Target, a RES domain-containing protein from Gammaproteobacteria: MTSFRLVDEDYLESAFSGDGARLYGGRWNTPGVAVIYTAQSLSLAQLELLVHLEADDVLRRHWRYFAVEVDSRAILVCESWADLPPDYAAWPAPASTRALGERWIAESVSVGLSVPSAVTPGEHNILLNPAHPGYAAAVVVGAPRPLRLDRRLVKG

Starting binder, a nanobody: QVQLVESGGGLVQAGGSLRLSCAASGSIFSDYAMGWYRQAPGKQRDFLAVILTDGSTYYADSVKGRFTISRDNAKNTAYLQMNSLKVEDTAVYYCAAARPGSGDSAYWGQGTQVTVSS

Predicted complex (target, then binder):
């Protein structure tokens, strides 16, 4: 399947290291754990970006996106593996989703985990574990392409 | 854009202490989580510690109890206090900064060498 990852062009070389999530944590990982966040569509990737950044930052930066080809057999659907925490969409991100992602990494369950988006009901993000032994065989990263965010998406 | 400059590295005997500093310029420092990593020759870059915007800290097990991360938002500076240093701590130490909601993109410093002699 194809998923999408949107990055600032200044960080293209580290786009698939998971270092940002390792440094700060994310909804589905604690700090210290490398996870790569991708979205099921480029439009979802843009929405995930827009809910977390100030308008001036979004418009000032030069964005790139990657199409990421992931072997569908290497992607586990979160709800088929574990009970989804009822507060998974809460703001700020809850400890329950971080704990679930930590277990997924610690047990090396799969290369990819399809998780529900907290931003768009019925849509999913694809988490990738770069430390999983099957990662290199299951994941093919396309060339980065420019993305010019439409300024009408950012009003402020 | 954030620019990071590490300092405080050097040669130290085992059992000794060093304090690393990471001076940030450009963007507003208080909006960033700050972290420290290290890389020994021939090895991958290892996570050591992070301090979040709310002051919460997280440490790798290998340094917990020996290393302390802190920040001074007034000086736009993060620190790593390293105590009880071991020869295995020899590496280039990197400061990193990540802003909430930027995904997993981070800004990196150039690194500072720490060498621990027996």
């Amino acid at each position: 399947m194809t998923s999408f990852r949107l990055v600032d062009e200044d960080y293209l070389e580290s786009a698939f290291s998971g270092d940002g999530a390792r440094l700060y944590g994310g909804r589905w990982n604690t700090p210290g754990v490398a996870v790569i966040y991708t979205a099921q569509s480029l439009s979802l990737a843009q929405l995930e970006l827009l809910v977390h950044l100030e308008a001036d930052d979004v418009l000032r930066r030069h964005w790139r996106y990657f199409a990421v080809e992931v072997d569908s057999r290497a992607i586990l659907v979160c709800e088929s593996w574990a009970d989804l925490p009822p507060d998974y969409a809460a703001w700020p991100a809850p400890a329950s989703t971080r704990a679930l992602g930590e277990r997924w990494i610690a047990e090396s369950v799969s290369v990819g985990l399809s998780v529900p988006s907290a931003v768009t009901p019925g849509e999913h993000n694809i988490l990738l574990n770069p430390a999983h032994p099957g990662y290199a065989a299951a994941v093919v990263v396309g060339a980065p392409r420019p993305l010019r965010l439409d300024r009408r998406l950012v009003k402020g | 854009q954030v620019q990071l400059v590490e300092s405080g590295g050097g040669l130290v005997q085992a059992g000794g202490s060093l304090r690393l500093s990471c001076a940030a310029s450009g963007s507003i420092f208080s909006d960033y989580a700050m972290g420290w990593y290290r890389q020994a020759p021939g090895k991958q870059r290892d996570f050591l510690a992070v301090i979040l915007t709310d002051g919460s800290t997280y440490y790798a097990d290998s340094v917990k109890g020996r290393f302390t991360i802190s920040r001074d938002n007034a000086k736009n500076t993060a620190y790593l206090q390293m105590n009880s240093l071991k020869v295995e701590d020899t590496a280039v130490y990197y400061c990193a900064a990540a802003r909430p909601g930027s995904g997993d993109s981070a800004y990196w410093g150039q690194g500072t060498q720490v060498t621990v002699s027996s």

The site centres on the target's Leu23 and Tyr24. Binder residues Val50, Ala96 and Ala98 surround the leucine, while Ala33, Leu52 and Pro100 meet the tyrosine. CDR3 also reaches target Arg5, Tyr11 and Asp57, and the framework covers target Asp19 and Arg22. Numbering is sequential along each chain, not by an antibody scheme. All structures and outcomes here are computed, with no experiment behind them.

## Mutant 1

Q: Do leucine in place of Ala33 and tyrosine in place of Gly101 strengthen the nanobody's binding?

A: No, predicted binding weakens, so the starting design remains the current lead. Ala33 in CDR1 rests against target Tyr24, and Gly101 in CDR3 grazes target Leu49 and His52. The mutant cannot be placed reliably. Crowding is plausible, but either replacement could be responsible.

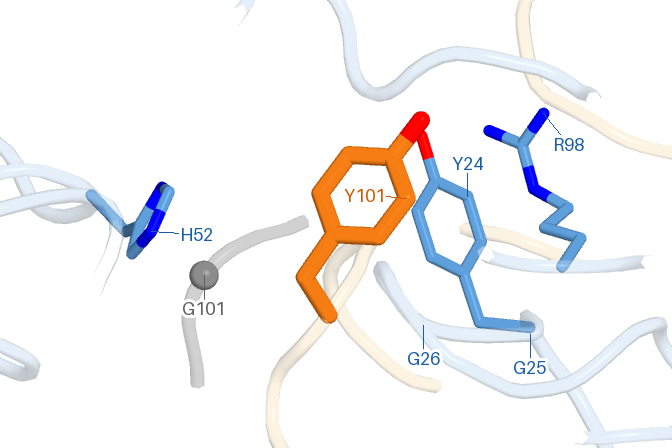
Tyrosine in place of Gly101, overlaid on the earlier pose, with the old residue gray, the new orange, and target residues including Tyr24 and His52 blue. In every panel, a dashed line is a polar contact in that particular model; some don't hold up in repeat predictions, and the text doesn't count them.

## Mutant 2

Q: How does glutamate in place of Ser105 rank against the current lead?

A: About level in predicted binding, and it is not kept. Both side chains lie against target Tyr11, so the added charge in CDR3 appears to contribute little.

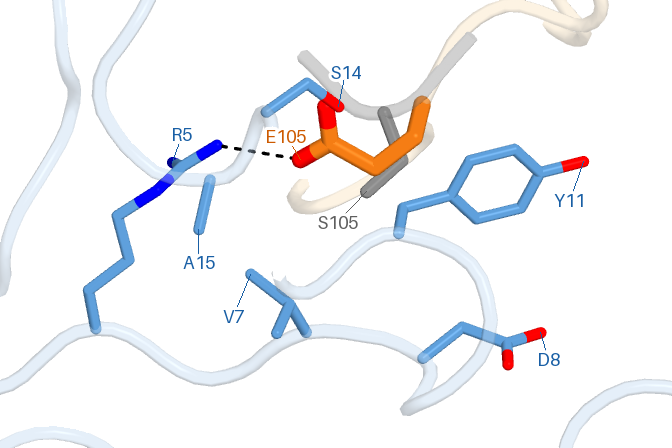
Glutamate in place of Ser105, with target Tyr11 and Ser14.

## Mutant 3

Q: Tyrosine in place of Ala33: keep, cut or indifferent?

A: Cut; predicted binding worsens. Alanine's methyl group fits against target Tyr24, whereas tyrosine yields no dependable pose. In this binding arrangement, there is probably little room for a ring.

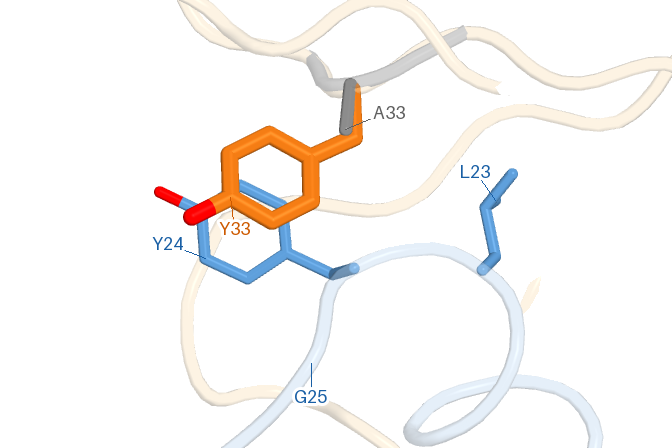
Tyrosine in place of Ala33, overlaid on the earlier pose beside target Leu23 and Tyr24.

## Mutant 4

Q: What does arginine in place of Leu52 do to affinity?

A: It raises predicted affinity, making this the current lead. Like leucine, this CDR2 arginine leans on target Tyr24, and its positive charge may suit the aromatic ring. The pose also shifts: binder Tyr37, Ser102 and Ser105 gain hydrogen bonds to target Arg22, Arg5 and Ser14 respectively, while binder Phe47 leaves Arg22. Some of the benefit may therefore be indirect.

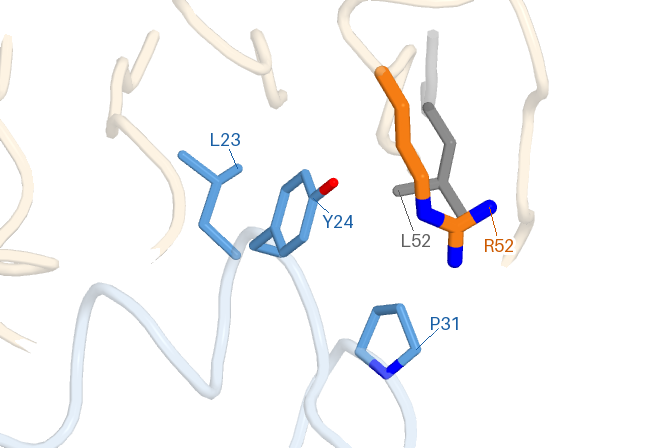
Arginine in place of Leu52, with target Tyr24 and Pro31.

## Mutant 5

Q: Do valine in place of Ser102 and leucine in place of Tyr107 strengthen binding?

A: No, predicted binding stays about the same, and neither CDR3 replacement is kept. Valine retains the backbone hydrogen bond to target Arg5 and adds contact with target Glu48. Leucine takes over against target Tyr11, suggesting that a ring is dispensable there.

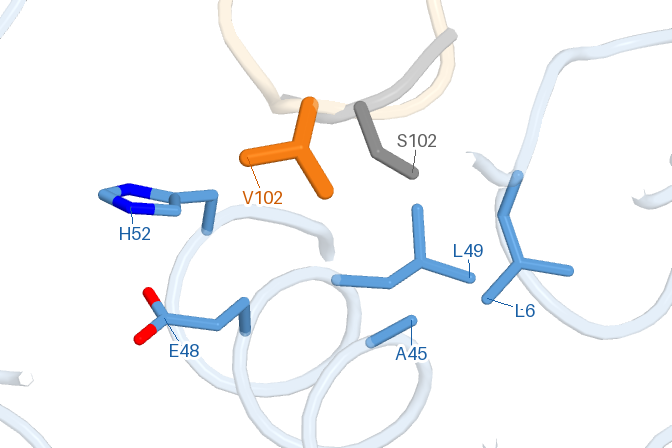
Valine in place of Ser102, with target Glu48 and Leu49.

## Mutant 6

Q: Where does proline in place of Ala97 rank?

A: Far below the current lead in predicted binding. Ala97 only brushes target Leu23, yet the mutant has no reliable pose. Proline restricts the backbone and removes its amide hydrogen, which may distort the base of CDR3.

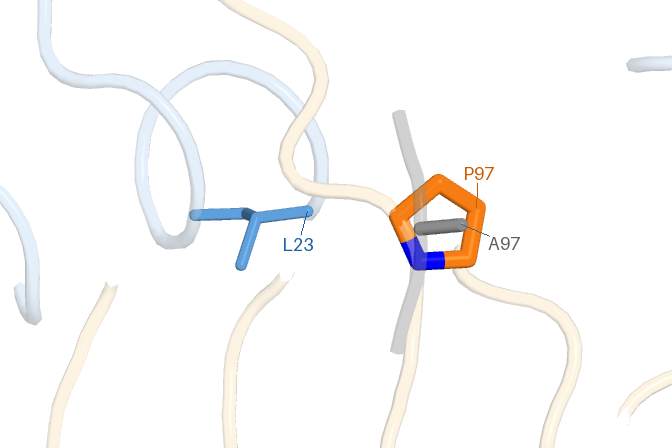
Proline in place of Ala97, overlaid on the earlier pose beside target Leu23.

## Mutant 7

Q: What is the call on glutamate in place of Asp104?

A: Cut; modelled binding worsens. In the current lead, this CDR3 aspartate skims target Arg5, Tyr11 and Gly20. Glutamate forms a salt bridge with target Arg61, and binder Arg52 gains a hydrogen bond to the backbone of target Tyr24. These apparent gains leave the decline unexplained.

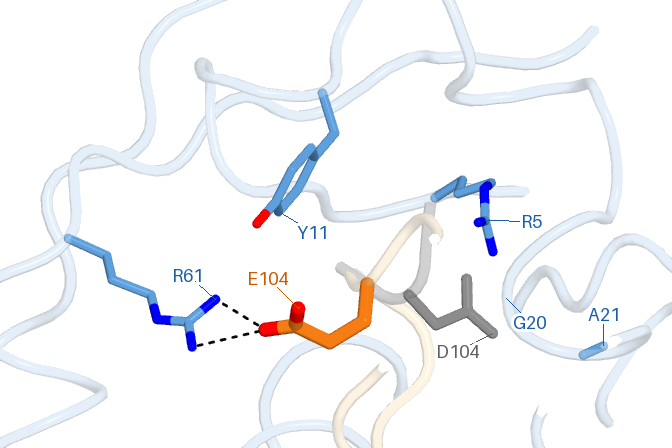
Glutamate in place of Asp104, with target Arg5 and Arg61.

## Mutant 8

Q: How does isoleucine in place of Ser105 affect affinity?

A: It sharply lowers predicted affinity. Serine now nestles against target Tyr11 and hydrogen-bonds to the backbone and side chain of target Ser14. Isoleucine gives no trustworthy pose, perhaps because it puts branched, nonpolar bulk where a hydroxyl fits.

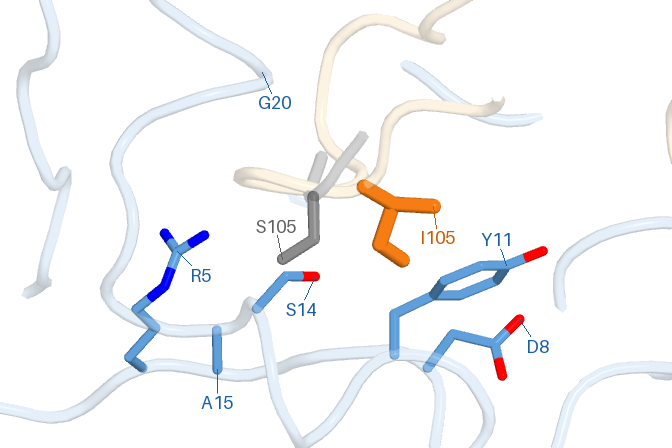
Isoleucine in place of Ser105, with target Tyr11 and Ser14.

## Mutant 9

Q: Do valine in place of Pro100 and leucine in place of Gly101 strengthen binding?

A: No, computed binding weakens. Pro100 sits against target Tyr24 and Gly101 lightly touches target His52, but the mutant's placement is uncertain. Proline's rigidity or glycine's freedom may help shape CDR3; the pair cannot tell us which.

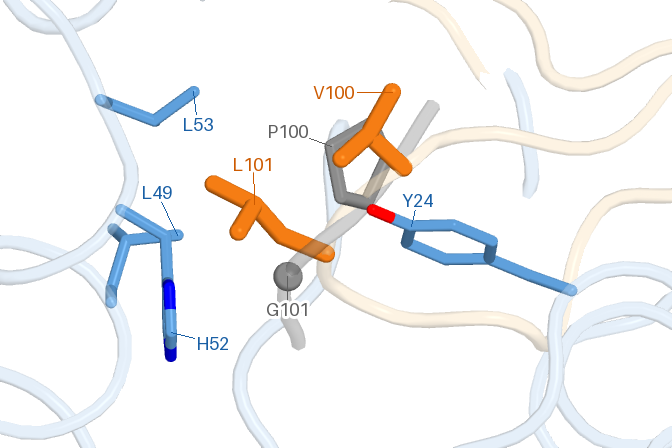
Valine and leucine in place of Pro100 and Gly101, with target Tyr24 and His52.

## Mutant 10

Q: How does glutamine in place of Asp104 rank?

A: Far below the current lead in predicted binding, with no dependable pose. Aspartate's faint contacts with target Arg5, Tyr11 and Gly20 hardly explain this. Since glutamate also fares poorly, extra length may be the problem.

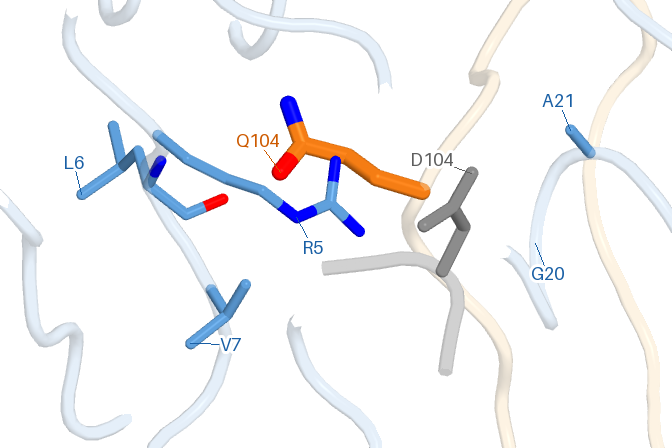
Glutamine in place of Asp104, with target Arg5 and Gly20.

## Mutant 11

Q: Glutamate in place of Pro100 and threonine in place of Asp104: keep, cut or indifferent?

A: Keep both; predicted binding improves. Glutamate preserves the contact with target Tyr24 and reaches target His52, accepting a hydrogen bond that proline's side chain cannot. The compact threonine just grazes target Arg5 and Gly20. Binder Tyr37 also trades hydrogen bonds to the target backbone for one to target Asp19. Neither replacement can be credited alone.

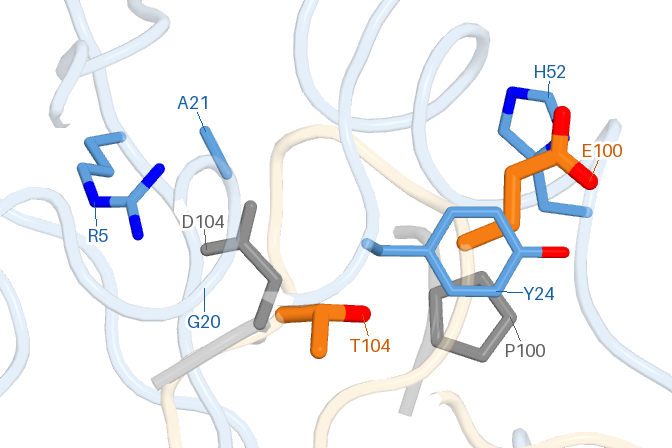
Glutamate and threonine in place of Pro100 and Asp104, with target Arg5, Tyr24 and His52.

## Mutant 12

Q: What does lysine in place of Ser102 do to affinity?

A: It lowers expected affinity. The backbone hydrogen bond to target Arg5 survives and lysine reaches the target's Tyr37, but binder Tyr58 loses contact with target Pro31. That loss, or positive charge near Arg5, may be the cost.

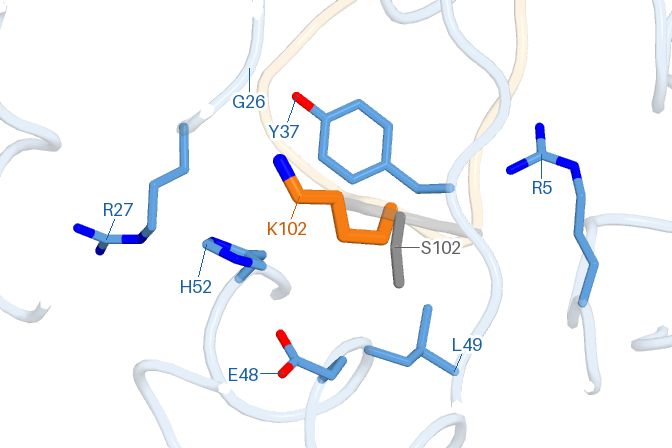
Lysine in place of Ser102, with target Arg5 and Tyr37.

## Mutant 13

Q: Do tyrosine in place of Ala33 and leucine in place of Glu100 strengthen binding?

A: No, predicted binding is much weaker, and no clear pose emerges. Both outgoing residues touch target Tyr24. Tyrosine is already unfavorable alone, and leucine cannot reproduce the hydrogen bond to target His52, though its share of the decline is unknown.

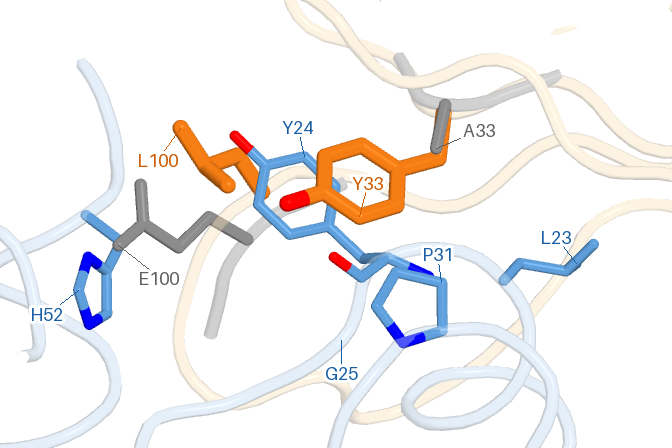
Tyrosine and leucine in place of Ala33 and Glu100, overlaid on the earlier pose beside target Tyr24 and His52.

## Mutant 14

Q: How does phenylalanine in place of Ala33, with serine in place of Gly35, rank?

A: Roughly level with the current lead in predicted binding; neither CDR1 replacement is kept. Phenylalanine touches target Pro31 as well as Tyr24. Where glycine brushes target Leu23, serine hydrogen-bonds to target Tyr24. The pose is different, which may be how a ring is accommodated.

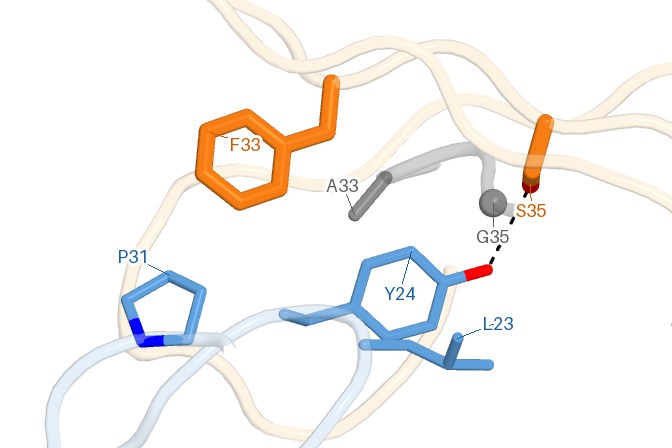
Phenylalanine and serine in place of Ala33 and Gly35, with target Tyr24 and Pro31.

## Mutant 15

Q: What is the call on valine in place of Ala106?

A: Keep; modelled binding improves. This CDR3 alanine touches target Asp19 and makes a backbone hydrogen bond to target Ser14. Valine instead spans target Asp19 and Tyr11, whose ring probably suits the larger nonpolar group. Binder Tyr107 leaves that ring, while binder Gly103 gains a backbone hydrogen bond with target Asp8, and binder Thr104 meets target Leu53.

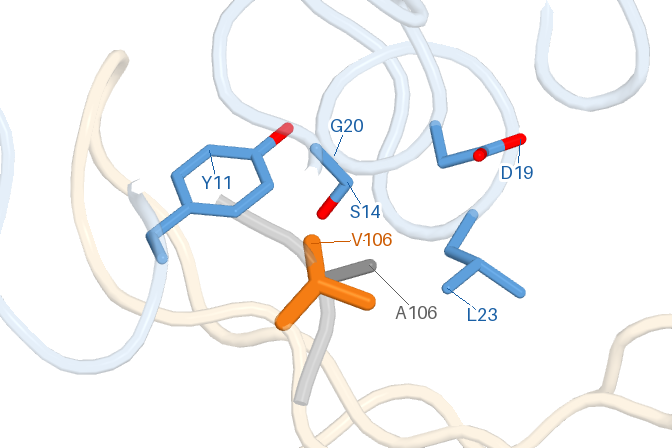
Valine in place of Ala106, with target Tyr11 and Asp19.

## Mutant 16

Q: What do asparagine in place of Thr53 and serine in place of Gly103 do to affinity?

A: They raise predicted affinity, and both are kept. In CDR2, asparagine merely skims target Tyr24, as threonine does. In CDR3, serine retains the backbone bond with target Asp8, touches target Leu49 and offers its hydroxyl to the backbone of target Leu6. Binder Glu100 loses its hydrogen bond to target His52. Serine's contacts are suggestive, but neither replacement is tested alone.

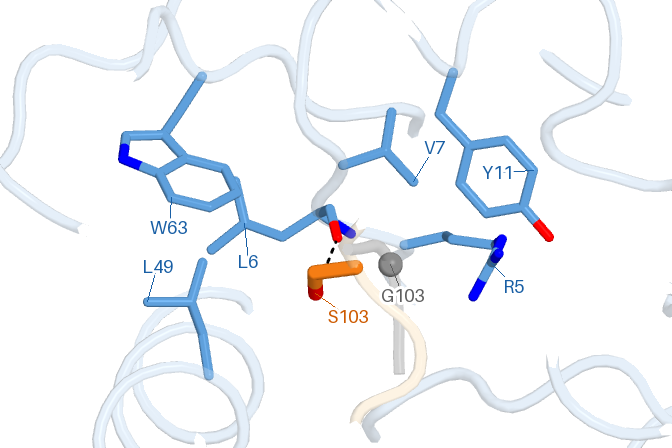
Serine in place of Gly103, with target Leu6 and Leu49.

## Mutant 17

Q: Does leucine in place of Ala98 strengthen binding?

A: No, predicted binding falls steeply. This CDR3 alanine lies directly against target Leu23, and the mutant cannot be positioned with confidence. Leucine probably overfills the space.

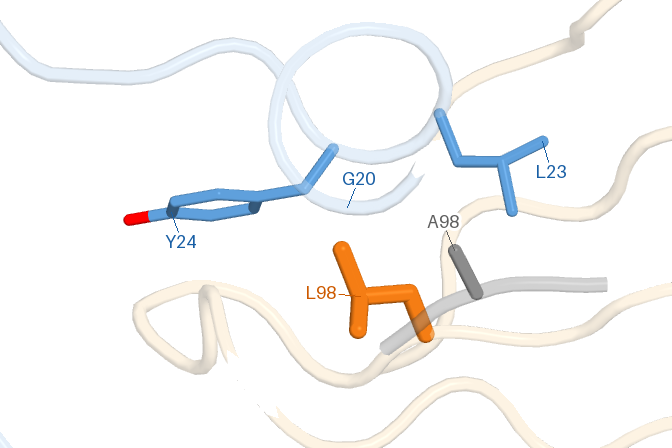
Leucine in place of Ala98, with target Leu23 and Tyr24.

## The resulting design

Mutant 16 is the best overall, with a confidently modelled interface and far better predicted binding than the start. It carries Arg52, Asn53, Glu100, Ser103, Thr104 and Val106.

Final sequence: QVQLVESGGGLVQAGGSLRLSCAASGSIFSDYAMGWYRQAPGKQRDFLAVIRNDGSTYYADSVKGRFTISRDNAKNTAYLQMNSLKVEDTAVYYCAAAREGSSTSVYWGQGTQVTVSS

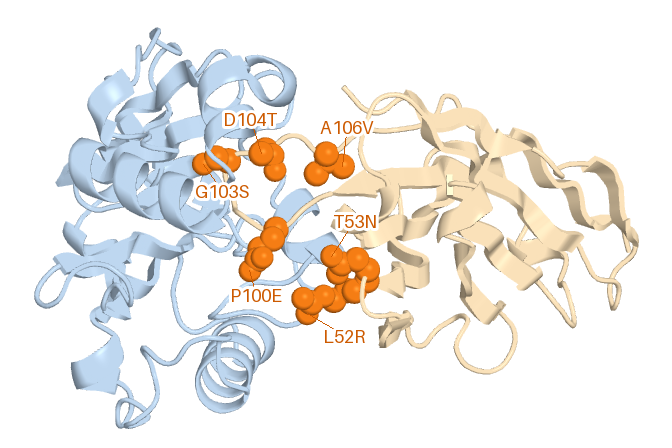
The final complex, with the target pale blue, the binder pale orange and the changed side chains as orange spheres.

The predictions favor a close fit around target Leu23 and Tyr24: small residues at binder positions 33, 96 and 98, valine at 50 and arginine at 52. The binder's aromatic Tyr37, Phe47, Tyr58 and Trp108 cover the neighbouring target Asp19, Arg22 and Pro31.

In CDR3, they favor Glu100 against target Tyr24 and His52, introduced together with compact Thr104. Serines at 102, 103 and 105 supply small polar groups along the target's Arg5 to Tyr11 stretch, and Val106 adds modest nonpolar bulk against Tyr11.

They disfavor tyrosine at binder position 33, proline at 97, leucine at 98, lysine at 102, glutamate or glutamine at 104, and isoleucine at 105. Enlarging Gly101 also looks risky, although it is only tried alongside other replacements.